# Reading a nanobody interface, variant by variant

The target is a bacterial DUF971 domain-containing protein.

Target sequence: MPTRPVDLKKADEQTLQIDWEDGETSFYPLAFLRRRCPCASCEEARHAKTASNPFRVLQPHEIITDQVTVVRAEVVGRYALHFDWSDGHHEGIYTFDFLRELAQEEVCRKLKEEREQTKG

Starting nanobody, numbered sequentially along the chain: EVQLVESGGGLVQPGGSLRLSCVGSGRNVSLSDAGWYRQAPGQEPEFLARIPLLRPTEYADSVKGRFTISRDLAKSTVYLQMDYLKPEDTAVYYCNARIYRSREEAWGQGTQVTVSS

The predicted pose of the binder on its target:
Amino acid sequence: MPTRPVDLKKADEQTLQIDWEDGETSFYPLAFLRRRCPCASCEEARHAKTASNPFRVLQPHEIITDQVTVVRAEVVGRYALHFDWSDGHHEGIYTFDFLRELAQEEVCRKLKEEREQTKG
Amino acid sequence: EVQLVESGGGLVQPGGSLRLSCVGSGRNVSLSDAGWYRQAPGQEPEFLARIPLLRPTEYADSVKGRFTISRDLAKSTVYLQMDYLKPEDTAVYYCNARIYRSREEAWGQGTQVTVSS
């Protein structure tokens, strides 16, 4: 049974907070989430960079700034979140399992540590 | 199918408190945009509160500061905490929620709240 969120919050203008039913809390930089969008287009773009094509010119939609935010979010069934991003992207479905995996990445872990220490 | 079921209504004295619950069941119920309304006999329906996902909660001026909407996504439940109740709060209270990827909304059957000495 995947752990489900109890609540979602913007911890600040650039940070998503998820409170989970098992008592855990995760923090995600919004730009990090956007760059990790699991949709087919985003996977293709990441794969193209891994293929080491030095002559490839990035298209405007492939450039994700640190300023990207979430315009709208929805819960999908009992297993995922869907986001509409400020850059117009809206194709990714982020499963709860995927979000919990992302929470273990260094950027998210450091962000959680920083916020818990600063907050007291 | 989508169903919303309210509970927690009842009789309470002025100044008292009640907590209403609205439990959603069925496929594709989205608690990403849920709210509470009420209707007293002979009155138009009145919006009370709305809780969108990742955006500020909204309250009608008549209940701001006294009513609090909240949500537990894991339990598919939306709550309305009502404090400092007045006789004017007597009504049937309805929850509603948006159906995922639809402009349609689901409504509960209502729960009666009576504030009387």

All structures and outcomes here are model predictions, untested by experiment.

## 1. Position 30

The binder's Ser30, in CDR1, grazes the target's Val75. Does changing serine 30 to glycine make it bind better or worse?

Far better, by prediction, and this variant becomes the reference. Gly30 still only grazes Val75, but binder Asp72 and Leu73 gain packing on target Val6 and Asp7, while binder Tyr100 shifts its contacts. Glycine's flexibility may let the binder settle differently.

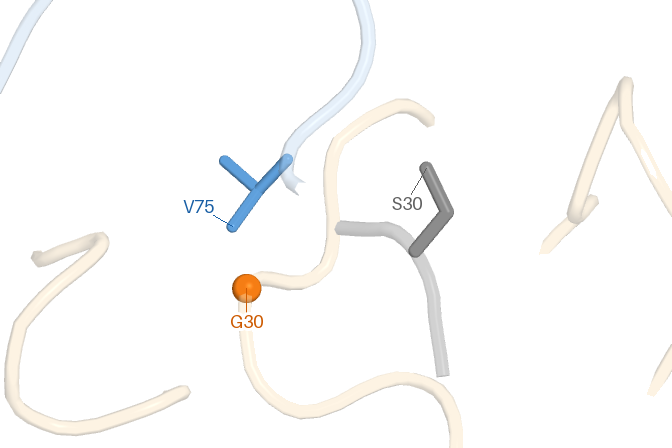
Serine 30 to glycine beside Val75, old binder overlaid on the new pose (old side chain gray, new orange, target residues blue). Here and below, any dashes link polar atoms that lie close in one sampled model; the text goes by what most predictions agree on, which may be fewer bonds.

## 2. Positions 54, 99 and 100

In CDR2, Leu54 packs against the target's Leu8, Lys9, Lys10, Leu16 and Ala73. In CDR3, Ile99 brushes target Glu74, and Tyr100 lies against target Arg72, its backbone hydrogen-bonded to Glu74. True or false: leucine 54 to valine, isoleucine 99 to valine and tyrosine 100 to glycine would cost binding.

True, the predicted loss is large. No reliable pose emerges. Shrinking three side chains probably removes too much packing.

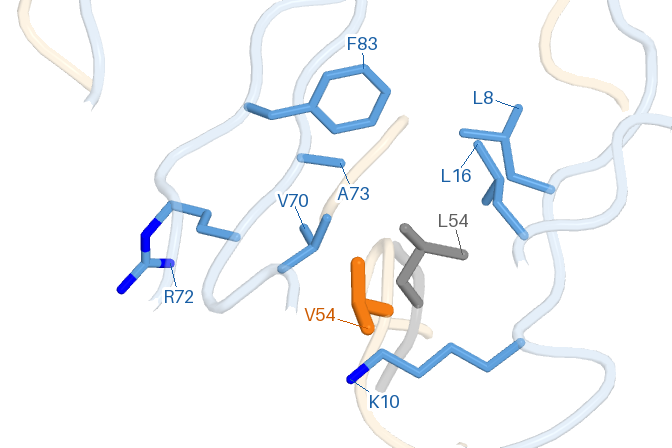
Leucine 54 to valine, overlaid on the earlier pose, near target Leu8, Leu16 and Ala73.

## 3. Position 100

Suppose tyrosine 100 to methionine is made alone, at that contact with target Arg72 and Glu74. What happens?

Binding would probably weaken sharply. Met100 touches both residues but loses the backbone hydrogen bond. A flat ring may position this loop better than a flexible chain.

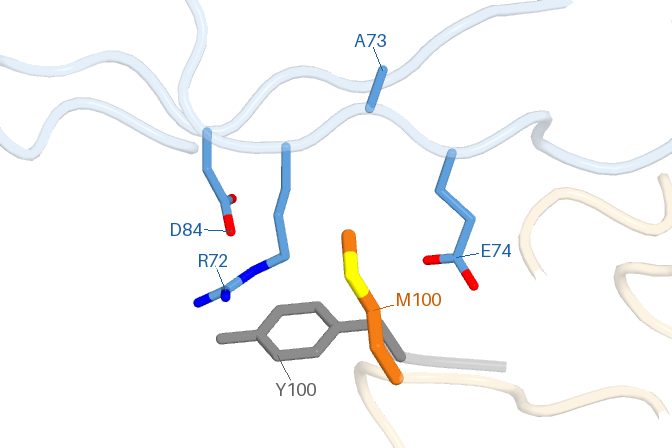
Tyrosine 100 to methionine beside target Arg72 and Glu74.

## 4. Positions 53 and 98

CDR2's Leu53 rests on target Leu8, Ala73 and Glu74, while CDR3's Arg98 skims Glu74. Are leucine 53 to arginine and arginine 98 to threonine an improvement or a liability?

A severe predicted liability, leaving the pose uncertain. Charge may suit the largely nonpolar site of Leu53 poorly, though either replacement could be responsible.

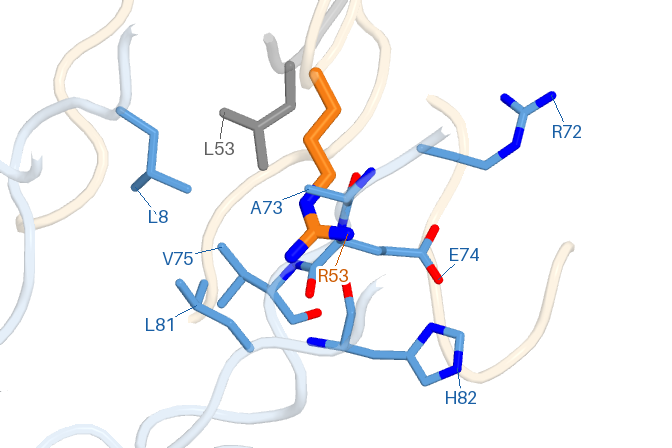
Leucine 53 to arginine, overlaid on the earlier pose, near target Leu8, Ala73 and Glu74.

## 5. Positions 32 and 55

CDR1's Ser32 touches target Glu74 and hydrogen-bonds to the backbone of Val75. CDR2's Arg55 sits near the target's like-charged Arg72. Do serine 32 to arginine and arginine 55 to serine give a stronger or weaker binder?

Much weaker in the model, which cannot place it confidently. Arginine may be too bulky where a small hydroxyl meets the target backbone.

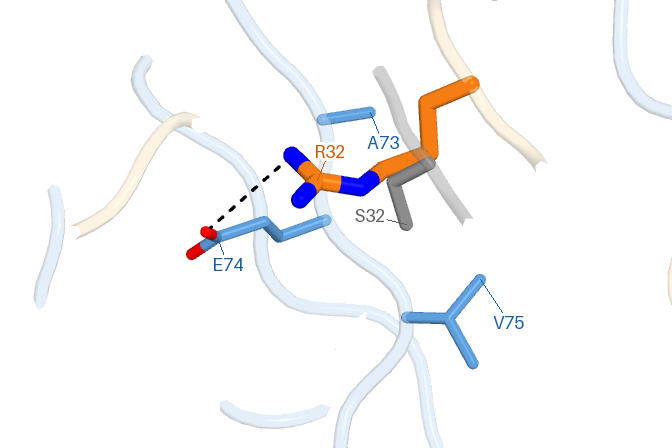
Serine 32 to arginine near target Glu74 and Val75.

## 6. Positions 29, 55 and 100

CDR1's Val29 packs on target Arg78, while binder Arg55 and Tyr100 adjoin target Arg72. Is binding better or worse with valine 29 to glycine, arginine 55 to lysine and tyrosine 100 to histidine?

Predicted binding improves, and all three enter the reference. Gly29 makes no lasting contact, Lys55 hydrogen-bonds to the backbone of target Val71, and His100 preserves tyrosine's interactions. The new bond may help, but no replacement is isolated.

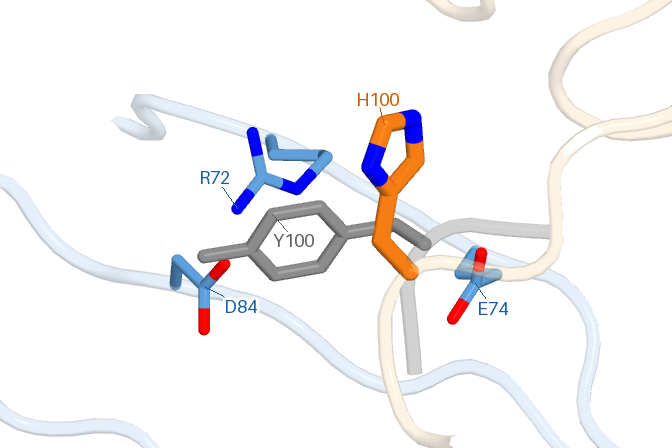
Tyrosine 100 to histidine beside target Arg72 and Glu74.

## 7. Positions 32, 53 and 54

Binder Ser32 bonds to target Val75, and Leu53 and Leu54 both cover target Leu8 and Ala73. True or false: serine 32 to arginine, leucine 53 to threonine and leucine 54 to methionine would sacrifice binding.

True, heavily, according to the model, and no dependable pose appears. Disturbing three contact residues together obscures the cause.

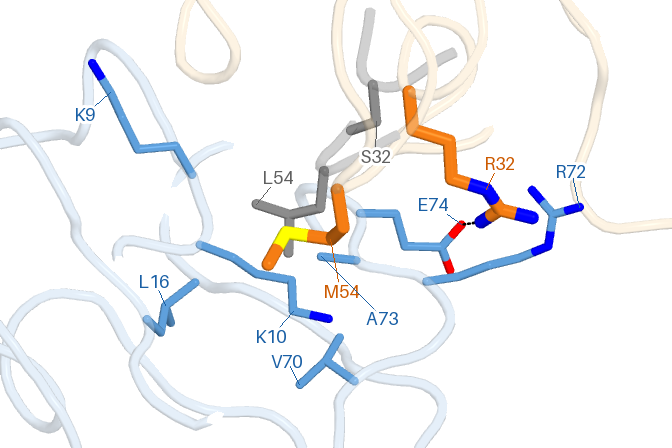
Leucine 54 to methionine and serine 32 to arginine near target Leu16, Ala73 and Glu74.

## 8. Positions 28 and 52

CDR1's Asn28 grazes target Gly77, and CDR2's Pro52 has no consistent contact. Suppose asparagine 28 to aspartate and proline 52 to glutamate are introduced. What follows?

Binding would likely improve, and both join the reference. Asp28 stays peripheral, whereas Glu52 forms a salt bridge with target Arg72, and binder Leu53 regains packing on Glu74. The charge pairing is the likeliest explanation.

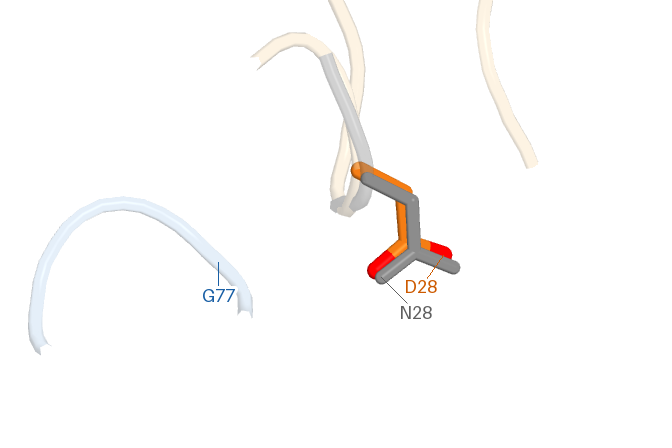
Asparagine 28 to aspartate beside target Gly77.

## 9. Positions 53 and 54

The binder's two leucines share target Leu8 and Ala73, with Leu54 also reaching Leu16. Do leucine 53 to phenylalanine and leucine 54 to valine help or hinder?

They hinder predicted binding. Phe53 adds target Val75, but Val54 loses Leu8, Leu16 and Ala73, and Glu52's salt bridge disappears. Valine seems too short for this patch.

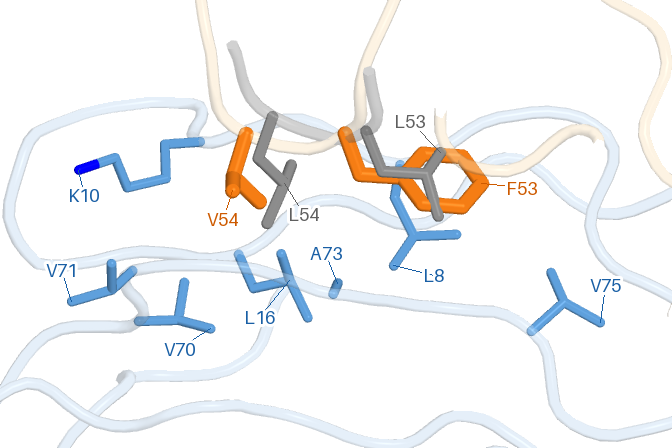
Leucine 54 to valine and leucine 53 to phenylalanine near target Leu8, Leu16 and Val75.

## 10. Positions 28, 30 and 53

Binder Asp28 and Gly30 skim target Gly77 and Val75, and Leu53 covers Leu8, Ala73 and Glu74. Is the binder stronger or weaker with aspartate 28 to asparagine, glycine 30 to threonine and leucine 53 to serine?

Weaker, by prediction. Thr30 hydrogen-bonds to Val75's backbone, but Ser53 retains only Ala73. Lost packing or lost glycine flexibility may outweigh the bond.

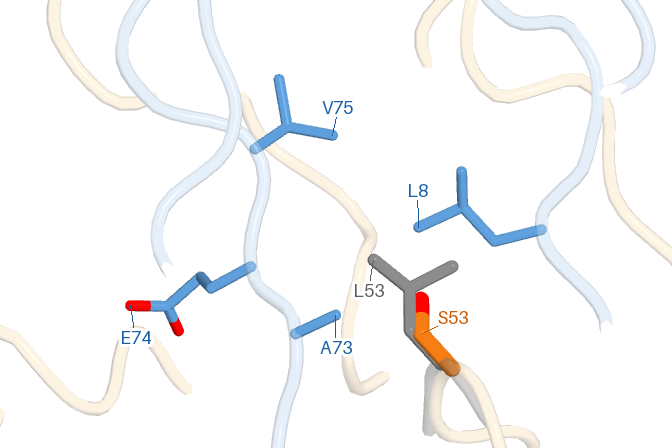
Leucine 53 to serine near target Leu8, Ala73 and Glu74.

## 11. Positions 52, 55 and 101

Binder Glu52 pairs with target Arg72, with Lys55 nearby. CDR3's Arg101 packs on target Val76 and His82 and bonds through its backbone to Glu74. Is binding better or worse with glutamate 52 to alanine, lysine 55 to tyrosine and arginine 101 to tyrosine?

Predicted binding drops. Tyr55 and Tyr101 reach target Val71 and Ile93, respectively, but apparently cannot offset the missing salt bridge and reduced leucine packing.

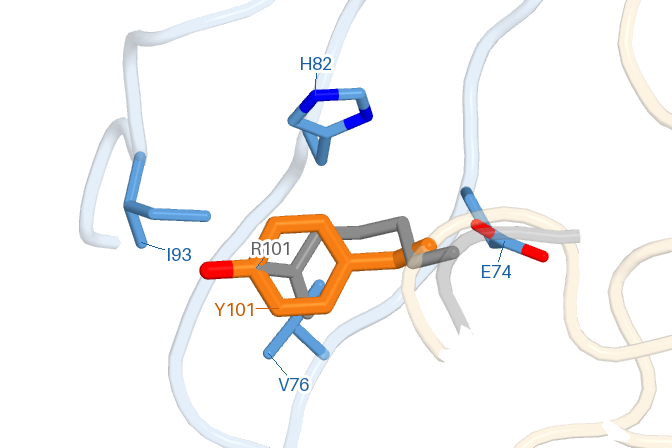
Arginine 101 to tyrosine near target Val76, His82 and Ile93.

## 12. Position 54

Leu54's target contacts include Lys10 and Leu16. True or false: leucine 54 to isoleucine would cost binding.

True, the model expects a loss. Ile54 trades those contacts for target Val71 and Arg72, and Glu52's salt bridge goes. Size is unchanged, so branching probably matters.

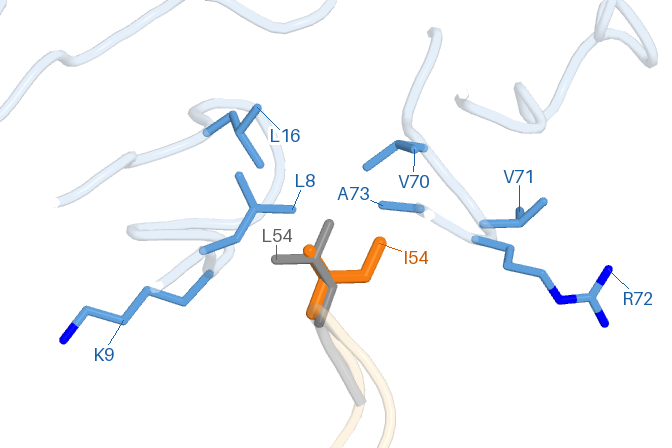
Leucine 54 to isoleucine near target Leu16, Val71 and Arg72.

## 13. Position 55

Lys55 sits near the target's equally positive Arg72. Suppose lysine 55 to aspartate is made. What happens?

Binding would probably fall steeply. Asp55 merely brushes target Val71 and forms no salt bridge, while Glu52 loses its own. A second acid may repel Glu52 out of position.

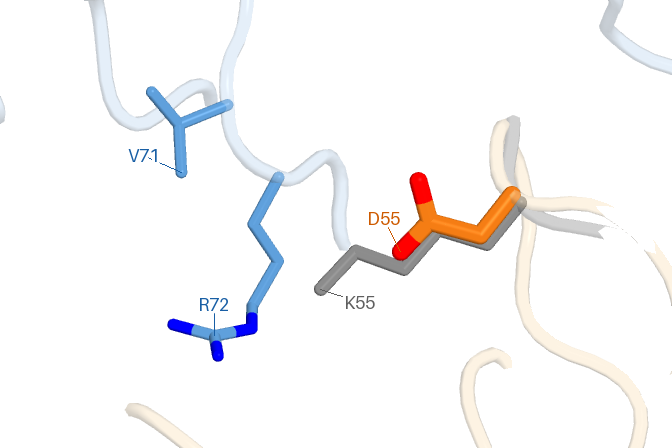
Lysine 55 to aspartate near target Val71 and Arg72.

## 14. Positions 27, 54 and 101

CDR1's Arg27 grazes target Gly77, Leu54 occupies the Leu8 patch, and Arg101 bonds to Glu74. Are arginine 27 to histidine, leucine 54 to tryptophan and arginine 101 to aspartate a benefit or a liability?

A major predicted liability. Trp54 reaches target Leu30 but leaves Leu8, Asp101 faces like-charged Glu74, and binder Ser32 and Glu52 lose their bonds. Bulk and repulsion may both contribute.

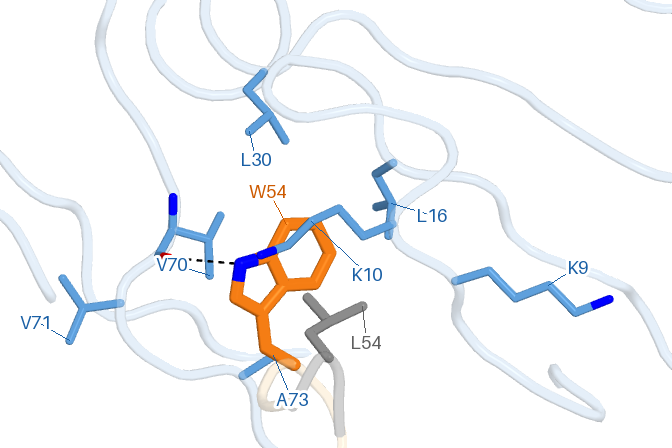
Leucine 54 to tryptophan near target Leu16, Leu30 and Val70.

## 15. Positions 34, 53 and 55

CDR1's Ala34 has no regular contact, Leu53 touches target Glu74, and Lys55 neighbors Arg72. Do alanine 34 to valine, leucine 53 to phenylalanine and lysine 55 to valine strengthen or weaken the binder?

They weaken it in the model. Neither valine engages, Phe53 swaps Glu74 for Val75, and framework Leu73 loses its backbone bond to target Val6. The ring may nudge the binder aside.

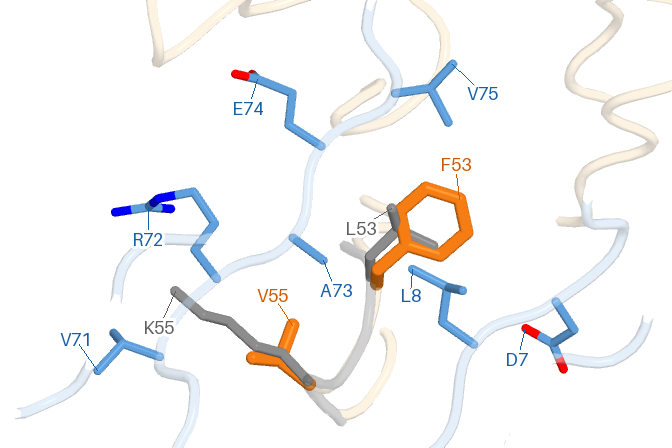
Leucine 53 to phenylalanine and lysine 55 to valine near target Arg72, Glu74 and Val75.

## 16. Positions 53, 54 and 100

Both binder leucines touch target Leu8, and His100 lies on Arg72. Is binding better or worse with leucine 53 to tyrosine, leucine 54 to isoleucine and histidine 100 to tyrosine?

Far worse, by prediction. Tyr100 keeps histidine's contacts, but Ile54 loses Leu8 and Leu16, Tyr53 shifts toward target Val75, and framework Ala74 releases target Arg4. The CDR2 replacements look the likelier cause.

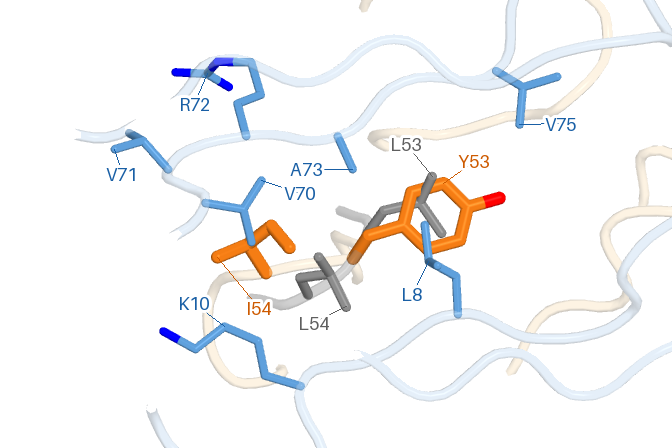
Leucine 54 to isoleucine and leucine 53 to tyrosine near target Leu8, Ala73 and Val75.

## 17. Positions 98 and 100

Binder Arg98 skims target Glu74, while His100 bonds to it and packs on Arg72. True or false: arginine 98 to lysine and histidine 100 to aspartate would reduce binding.

True, predicted binding declines. Asp100 hardly touches either residue. Binder Arg101 gains a salt bridge to target Asp84 but loses its Glu74 bond, and Glu52's bridge breaks. Again, a ring seems useful at 100.

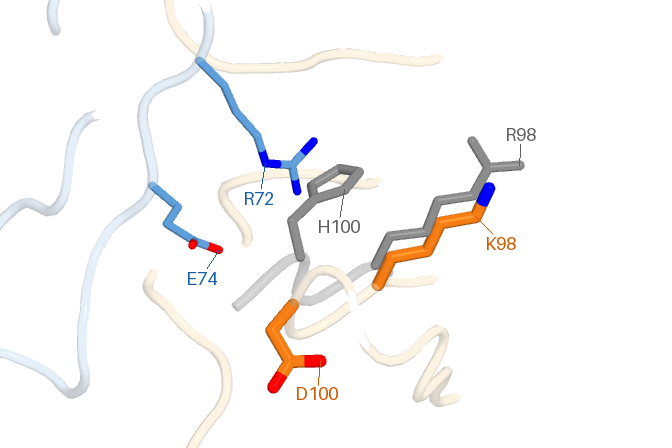
Histidine 100 to aspartate and arginine 98 to lysine near target Arg72 and Glu74.

## 18. Position 101

Arg101 contacts target Glu74, Val76 and His82. Suppose arginine 101 to valine is introduced. What changes?

Probably little in binding, and the reference stays. Val101 keeps the backbone bond and the packing, suggesting that positive charge is dispensable here.

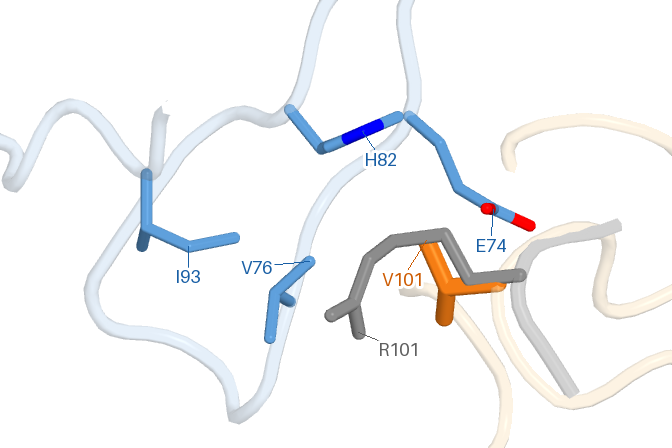
Arginine 101 to valine near target Glu74, Val76 and His82.

## 19. Positions 26, 30 and 52

CDR1's Gly26 and Gly30 brush target Arg78 and Val75, and Glu52 pairs with Arg72. Do glycine 26 to proline, glycine 30 to serine and glutamate 52 to aspartate help or hurt?

They hurt predicted binding, although Asp52 preserves the salt bridge. The contacts explain little, but restoring Ser30 undoes variant 1's favorable replacement.

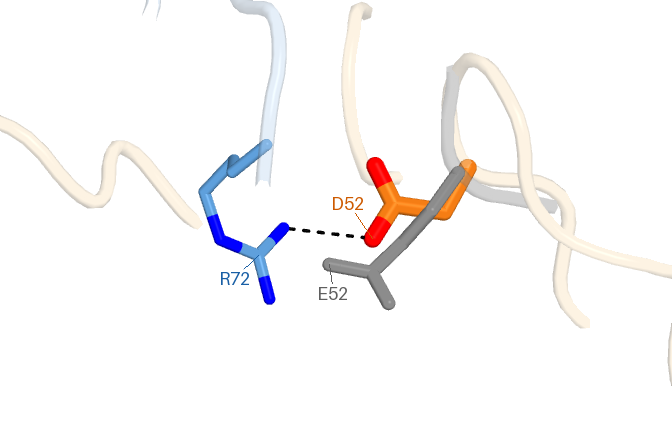
Glutamate 52 to aspartate beside target Arg72.

## What this target wants

The best design is variant 8, carrying Asp28, Gly29, Gly30, Glu52, Lys55 and His100. It is predicted to bind far better than the start, with a confidently modelled interface.

Final sequence: EVQLVESGGGLVQPGGSLRLSCVGSGRDGGLSDAGWYRQAPGQEPEFLARIELLKPTEYADSVKGRFTISRDLAKSTVYLQMDYLKPEDTAVYYCNARIHRSREEAWGQGTQVTVSS

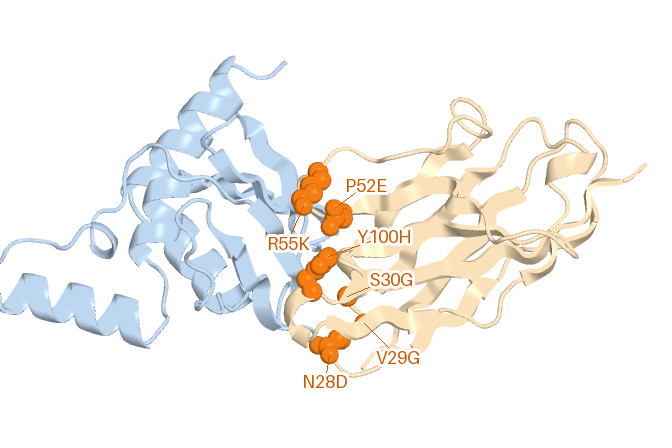
The final complex, target pale blue and binder pale orange, with side chains that differ from the start as orange spheres.

The predictions favor leucines at binder positions 53 and 54, covering the target's Leu8, Leu16 and Ala73, although 53 is never varied alone. They favor glycine at 30, a small hydrogen-bonding serine at 32, and glutamate at 52 with lysine at 55 near target Arg72. Position 100 appears to need a ring, while 101 accepts arginine or valine with its backbone bond intact. Framework Leu73, Ala74 and Ser76, never replaced, add hydrogen bonds to target Arg4, Pro5, Val6 and Arg78.

The models argue against isoleucine at 54, aspartate at 55 and methionine at 100. Less certainly, from combined replacements, they disfavor arginine at 32 or 53, other substitutes for either leucine, and aspartate at 100 or 101.